Substitutions in a nanobody designed against a Bacteroides DUF1573 protein

The nanobody covered a surface of the Bacteroides DUF1573 domain-containing protein made largely of loops, with short stretches of strand and a helical phenylalanine. Aliphatic side chains lay there among polar groups and a few charges. All structures were models, and every effect on binding described here came from a calculated interface score rather than from an experiment.

Target sequence: MNDMNLNGPLLYSIFLWLFVSVTSCSHRTSQNQENNVFTAQVTFNDSIHDFGTFSSDNPTQKYIFFFMNRSNVPAVILNVTPSCRCISTEYTREVVLPGKSGKVEVTFDGTKSAVGYFDKSVQIRMNSPHTYTLNIKGHME

Starting nanobody sequence: QVQLVESGGGLVQAGGSLRLSCAASGFTSDIDVTYWYRQAPGKEREWVAAIINDGGPIEYADSVKGRFTISRDNAKNTVYLQMNSLKPEDTAVYYCYVFNNRFYWGQGTQVTVSA

This is the structural model for those sequences.
């Protein structure tokens, strides 16, 4: 061969490309076959409860919201925040496995609320980017 | 800047024990949930254990219940998986998986259990 461009640099480039390609293929792990995100996802049987009309002589009203874990990730309630001090909650503290159920019991304390119509919410944070909202409403006379 | 680093994997004979660590750094708030997952060759990644933040509940997959123990050292921001009575079917890459506003995966640590 009489072409100087085909001597050293081309051969090194070809070998380097081959080695780099083989090394890159050897170094590539199966990082992107993984499920990148396992998000807890639940479904509430209902998310709104209307207590209807009730007397201020019977001011405490309770309702239980049930949910099921529809995801393949164990779910847990991390925090429950009512929209007013007139609401207290009890809820499943345990991990809720895929396909299992949990609950949120909501107690409206009418002694801490004015008579009349009310519409209150409860925010539920879980191991999920999604925040769940439950709503209770009614008319205390 | 968030990092999860698993360690403690290795080769062990059936009936043996290993202790895995998941060291967390770069989080600006307390970690809400830490999971251990594992992936055997040719299988989907499966849940092994979960621990909810400080003093919260712990749960295990049925296949490891009674043999594995998850624990947390809050001072070191580290979660452990003590694996006892290991079986060849426990062979997998073990990952920590953390929830804190979003989910984060560790890089994984290989556990190999020979007959």
């Amino acid at each position: 061969m009489n072409d100087m461009n085909l001597n050293g640099p081309l051969l090194y480039s070809i070998f380097l490309w081959l080695f780099v390609s083989v090394t890159s293929c050897s170094h590539r792990t199966s990082q992107n076959q993984e499920n990148n995100v396992f998000t807890a996802q639940v479904t509430f049987n209902d998310s709104i409860h209307d207590f209807g009309t009730f007397s201020s002589d019977n001011p405490t009203q309770k309702y239980i919201f049930f949910f099921m874990n529809r995801s393949n990730v164990p779910a847990v309630i991390l925090n429950v925040t009512p929209s007013c001090r007139c609401i207290s909650t009890e809820y499943t503290r345990e991990v809720v496995l895929p396909g299992k159920s949990g609950k949120v019991e909501v107690t409206f304390d009418g002694t801490k609320s004015a008579v009349g119509y009310f519409d209150k919410s409860v925010q539920i944070r879980m191991n999920s980017p999604h925040t769940y909202t439950l709503n209770i409403k009614g008319h205390m006379e | 800047q968030v990092q999860l680093v698993e360690s403690g994997g290795g080769l062990v004979q059936a009936g043996g024990s290993l202790r895995l660590s998941c060291a967390a750094s770069g989080f600006t708030s307390d970690i809400d949930v830490t999971y251990w997952y594992r992936q055997a060759p040719g299988k989907e990644r499966e849940w092994v254990a979960a621990i909810i933040n400080d003093g919260g509940p712990i749960e295990y997959a049925d296949s490891v219940k009674g043999r594995f123990t998850i624990s947390r050292d809050n001072a070191k921001n580290t979660v452990y998986l003590q694996m006892n009575s290991l079986k060849p079917e426990d062979t997998a890459v073990y990952y920590c998986y953390v929830f804190n506003n979003r989910f984060y995966w560790g890089q994984g640590t290989q556990v190999t259990v020979s007959a």

Residues were numbered sequentially along each chain, not by an antibody scheme. Substitutions were all in the nanobody, and each trial was compared with the parent, the best design up to that point.

In trial 1, Y97M was predicted to diminish binding greatly. Tyr97 of the nanobody's CDR3 had rested against target Phe38 and hydrogen-bonded to its backbone. Methionine has neither a ring nor a hydroxyl, which may explain the loss, although the variant could not be docked reliably.

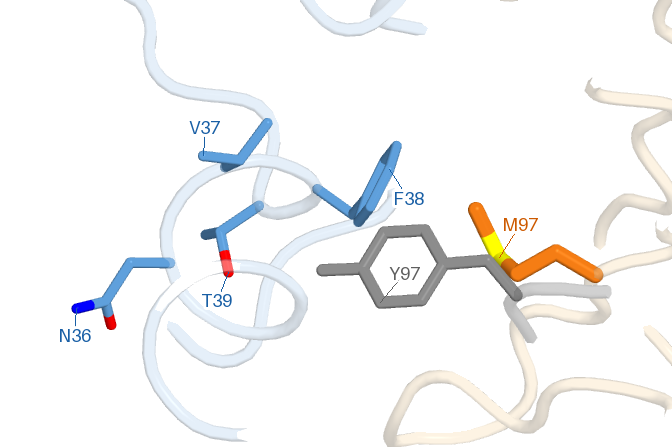
Y97M is shown near target Phe38 and Thr39, with the old side chain gray, the new one orange and target residues blue. Dashes in these pictures mark polar contacts in a single prediction; the text goes by what most predictions agree on, which may be fewer bonds.

Trial 2, I52Y+Y97F, came out far behind in the prediction, and its placement was uncertain. Phenylalanine kept the ring at position 97 but lacked the hydroxyl, while tyrosine added bulk where CDR2 Ile52 had met target Val76. Either change could have been responsible.

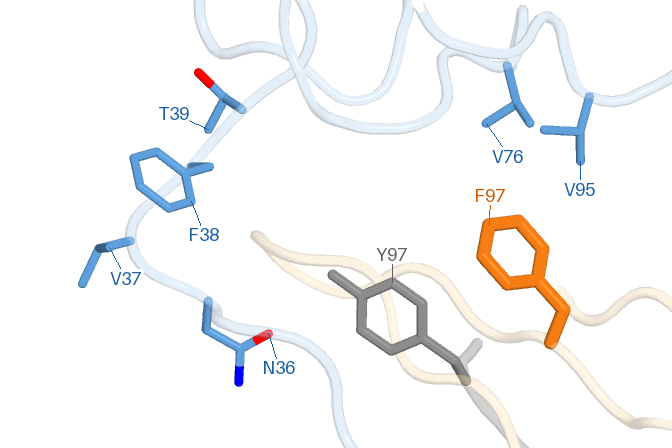
Y97F is shown with target residues including Phe38, Thr39 and Val76.

F103G, in trial 3, was inferior by the score. Phe103 of CDR3 had lain against target Thr39 and Asn127. Glycine removes the side chain and loosens the backbone, but without a dependable model neither effect could be singled out.

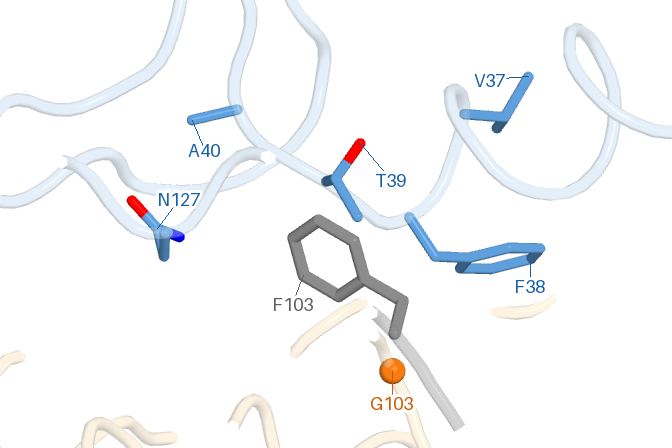
F103G is shown beside target Phe38, Thr39 and Asn127.

Trial 4 combined Y35D+Y97P and was predicted to diminish binding severely. Tyr35 of CDR1 had contacted target Val73 and Pro74, with hydrogen bonds to the Pro74 backbone and to Asn127. Aspartate is shorter and charged, and proline could not reproduce the hold of Tyr97 on target Phe38. No binding orientation emerged clearly.

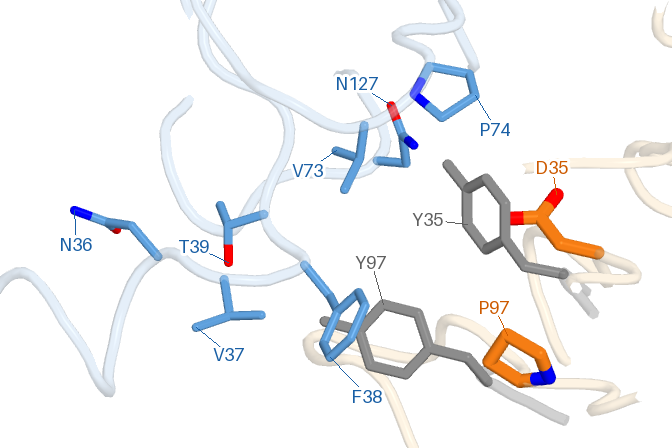
Y35D+Y97P is shown with target Phe38, Val73, Pro74 and Asn127.

In trial 5, P57R left the score essentially unchanged, and the parent was retained. Pro57 of CDR2 had sat against target Glu94 and Val95. Arginine instead hydrogen-bonded to the backbones of target Ile77 and Arg93 and lay against Arg93, bringing like charges together. Elsewhere, nanobody Tyr35, Glu59 and Phe103 lost contact with target Val73, Leu97 and Asn127, respectively. Gains and losses apparently cancelled.

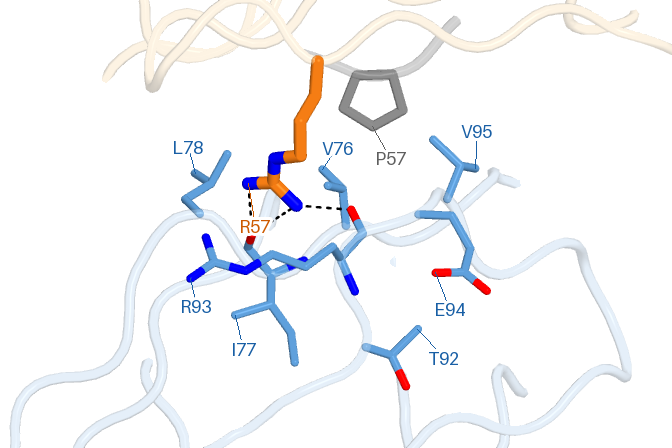
P57R is shown with target Ile77, Arg93, Glu94 and Val95.

F99W came out behind in the prediction in trial 6. Phe99 of CDR3 had fitted against target Leu78, Asn127 and Ser128. The larger indole may have been too bulky there, though the model was too uncertain to show this.

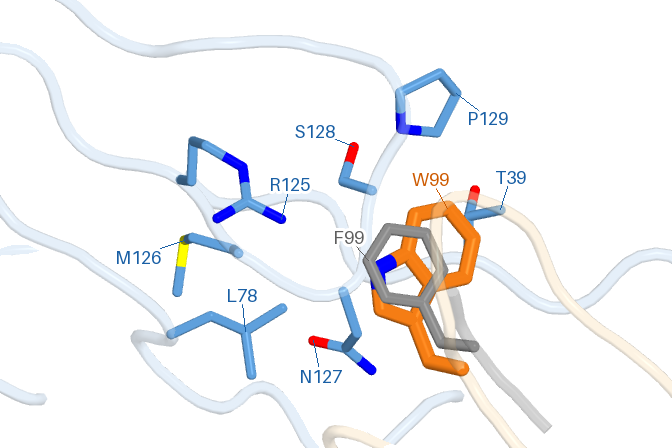
F99W is shown among target Leu78, Asn127 and Ser128.

Trial 7, V33A+F103S, was far inferior by the score and yielded no trustworthy complex. Val33 of CDR1 had only grazed target Val76, Leu78 and Asn127, and alanine shortened it further. Serine put a small polar group where the Phe103 ring had met target Thr39 and Asn127. The two effects could not be separated.

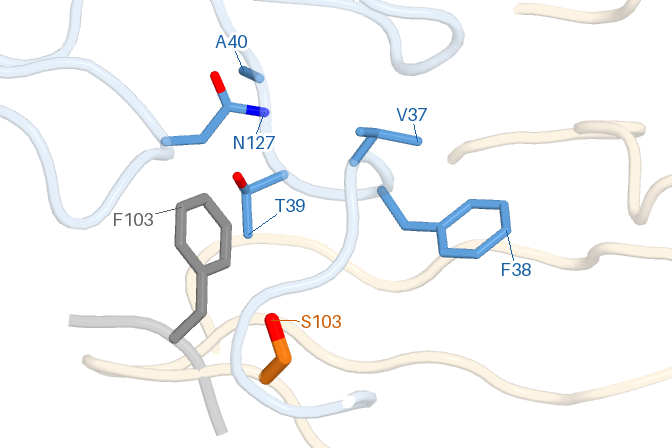
F103S is shown near target Phe38, Thr39 and Asn127.

In trial 8, Y97P alone was predicted to diminish binding, again without a reliable model. As with methionine, the loss of the ring and hydrogen bond at target Phe38 was a plausible cause. The drop was smaller than in trial 4, hinting that Y35D had added a cost of its own.

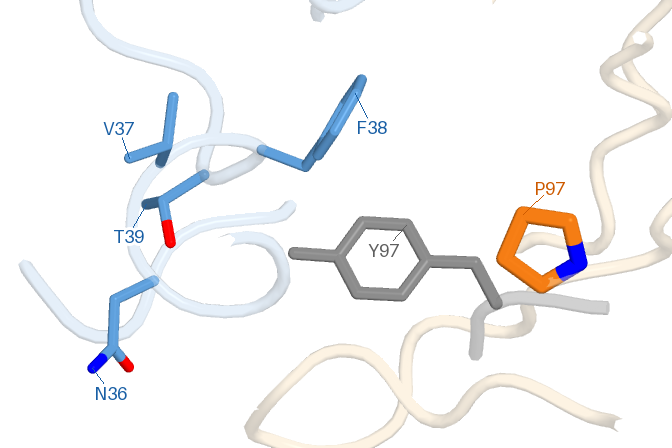
Y97P is shown beside target Val37, Phe38 and Thr39.

I52V+E59N, in trial 9, was inferior by the score. Both substitutions shortened CDR2 side chains: Ile52 had met target Val76, and Glu59 had stretched along target Val95 and Leu97. Reduced reach may have mattered, as may the lost charge, but the variant's position was unresolved.

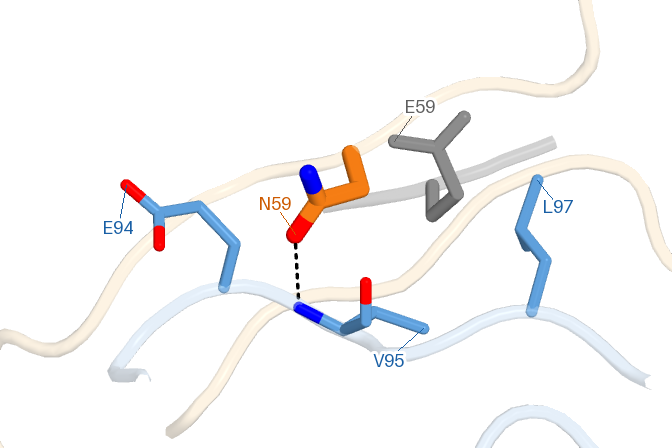
E59N is shown with target Glu94, Val95 and Leu97.

In trial 10, F103A was predicted to boost binding greatly, and the variant became the parent. Alanine only brushed target Phe38 and Thr39, while nanobody Phe99 gained contact with Thr39. Nanobody Pro57 and Glu59 lost their packing against target Val95 and Leu97, respectively, and Trp105 lost a hydrogen bond to the target Asn36 backbone. These contacts did not readily explain so large a gain. Removing the ring may have let CDR3 settle, with alanine avoiding the flexibility of glycine and the polarity of serine.

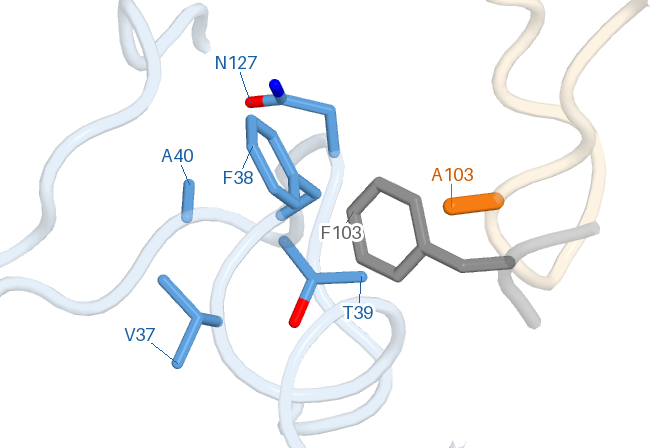
F103A is shown with target Phe38, Thr39 and Asn127.

V33L, added in trial 11, came out ahead in the prediction and was carried forward. Where valine had barely reached the target, leucine packed against its Val76 and Asn127. The longer hydrophobic side chain probably filled a gap.

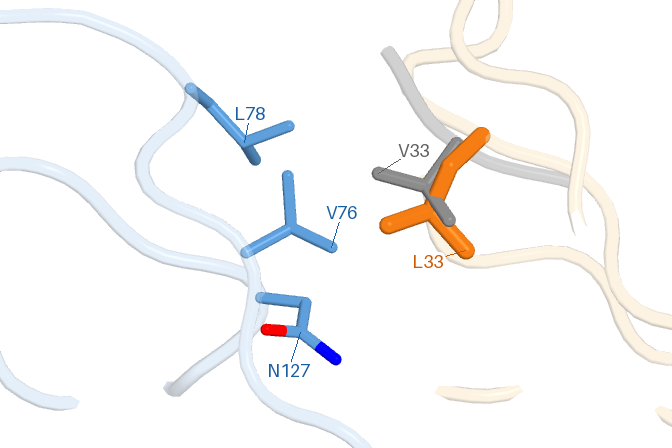
V33L is shown facing target Val76, Leu78 and Asn127.

Trial 12, Y35P+E59L, was far inferior by the score, with no convincing orientation. Proline could not supply the hydrogen bonds from Tyr35 to target Pro74 and Asn127, and might have distorted the strand. In this parent, Glu59 lay against target Glu94 and Val95 and hydrogen-bonded to the Val95 backbone, which a leucine side chain cannot do. Neither substitution was tested alone.

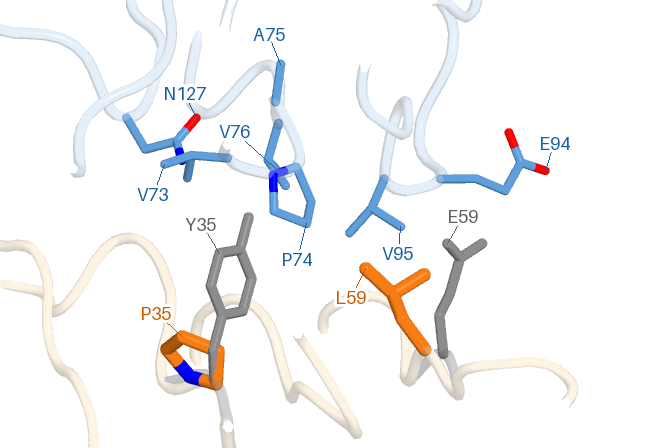
Y35P+E59L, laid onto the parent's pose, is shown with target Pro74, Glu94, Val95 and Asn127.

In trial 13, N100A+R102T was superior by the score, and both substitutions entered the parent. Position 100 of CDR3 had no persistent target contact before or after. Arg102 had skimmed target Asn35, whereas threonine skimmed Thr39. Such faint contacts did not explain the gain, and neither change could be credited alone.

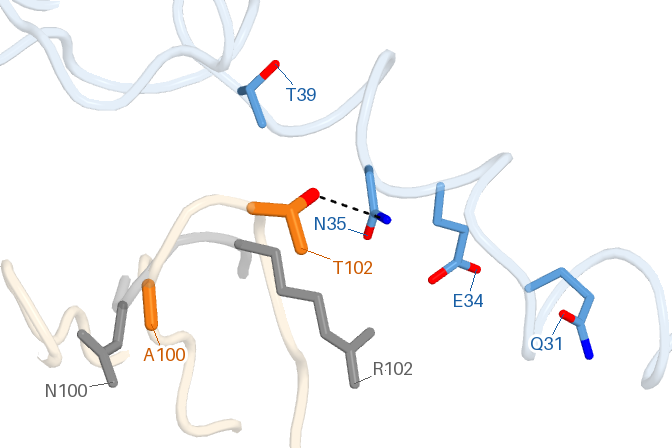
N100A+R102T is shown near target Glu34, Asn35 and Thr39.

N53I, in trial 14, made no appreciable difference to the prediction and was not kept. Neither side chain at this CDR2 position engaged the target consistently, so the added hydrophobic surface presumably had nothing to bury against.

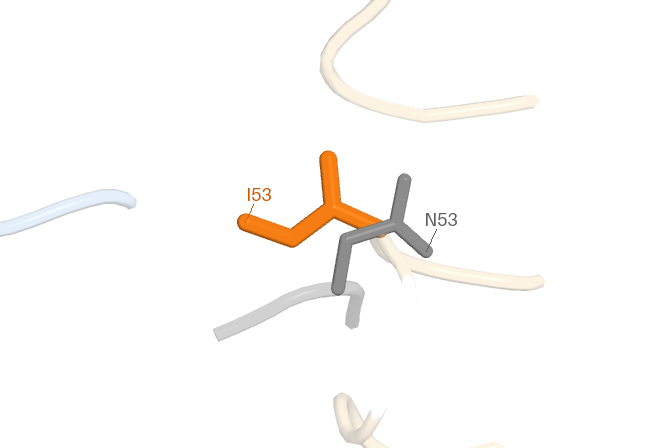
N53I is shown with no target residue close enough to be drawn.

In trial 15, I52T was predicted to diminish binding. Isoleucine had packed against target Val76, but threonine made only glancing contact. A shorter, more polar side chain evidently suited this hydrophobic spot less well.

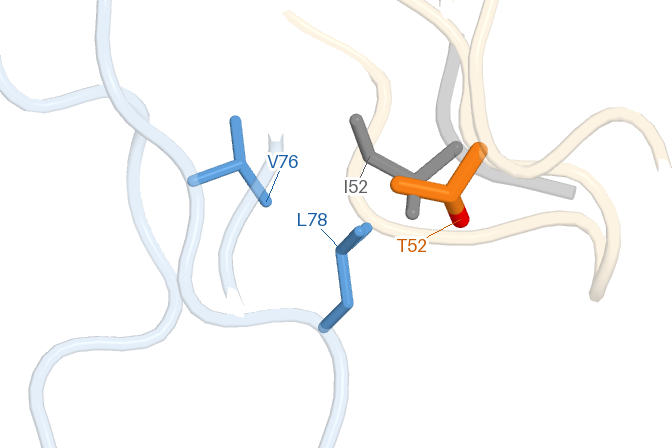
I52T is shown near target Val76 and Leu78.

Trial 16, L33V+I52V, came out behind in the prediction. Val33 again only grazed target Val76, Leu78 and Asn127, while Val52 kept its contact with Val76. Nanobody Trp47, Pro57 and Glu59 lost contact with target Val95, Arg93 and Glu94, respectively. Reversing the gain of trial 11 probably contributed, leaving the effect of I52V uncertain.

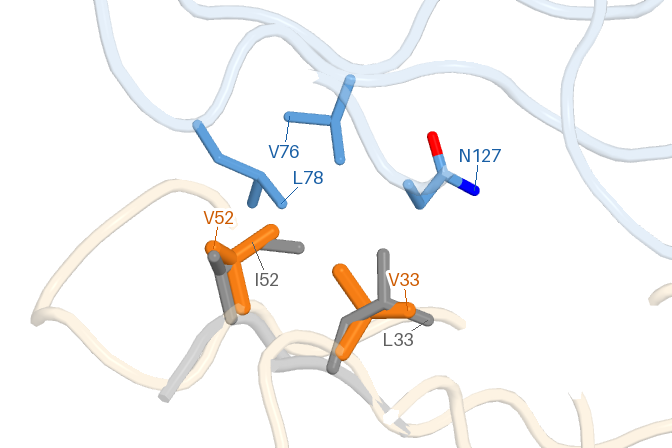
L33V+I52V is shown with target Val76, Leu78 and Asn127.

The best design overall was that of trial 13, carrying V33L+N100A+R102T+F103A. It was far superior to the starting nanobody by the score, and its interface was modelled with confidence.

Final nanobody sequence: QVQLVESGGGLVQAGGSLRLSCAASGFTSDIDLTYWYRQAPGKEREWVAAIINDGGPIEYADSVKGRFTISRDNAKNTVYLQMNSLKPEDTAVYYCYVFANTAYWGQGTQVTVSA

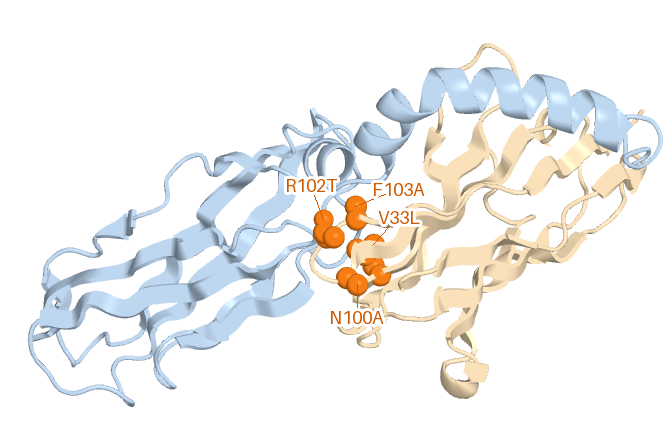
The final complex is shown with the target pale blue, the nanobody pale orange and the side chains that differ from the start as orange spheres.

The predictions favored a binder that held target Phe38 with tyrosine at position 97, supported by Trp105 and Ala103, and that reached target Pro74 and Asn127 with another hydrogen-bonding tyrosine at position 35. Target Val76 was best served by the aliphatic Leu33 and Ile52, and the patch around target Leu78 and Ser128 by phenylalanine at position 99. Glu59 supplied a hydrogen bond to the target Val95 backbone. Trp47 against target Pro74, Val95 and Leu97, and Asp32 in a salt bridge with target Arg125, also formed part of the modelled interface but were never varied.

At position 103 the predictions preferred alanine to both phenylalanine and glycine. They argued against tryptophan at 99, threonine at 52 and replacement of Tyr97. Changes to Tyr35 and Glu59 also fared poorly, although only tested alongside other substitutions, and neither arginine at 57 nor isoleucine at 53 offered a predicted benefit.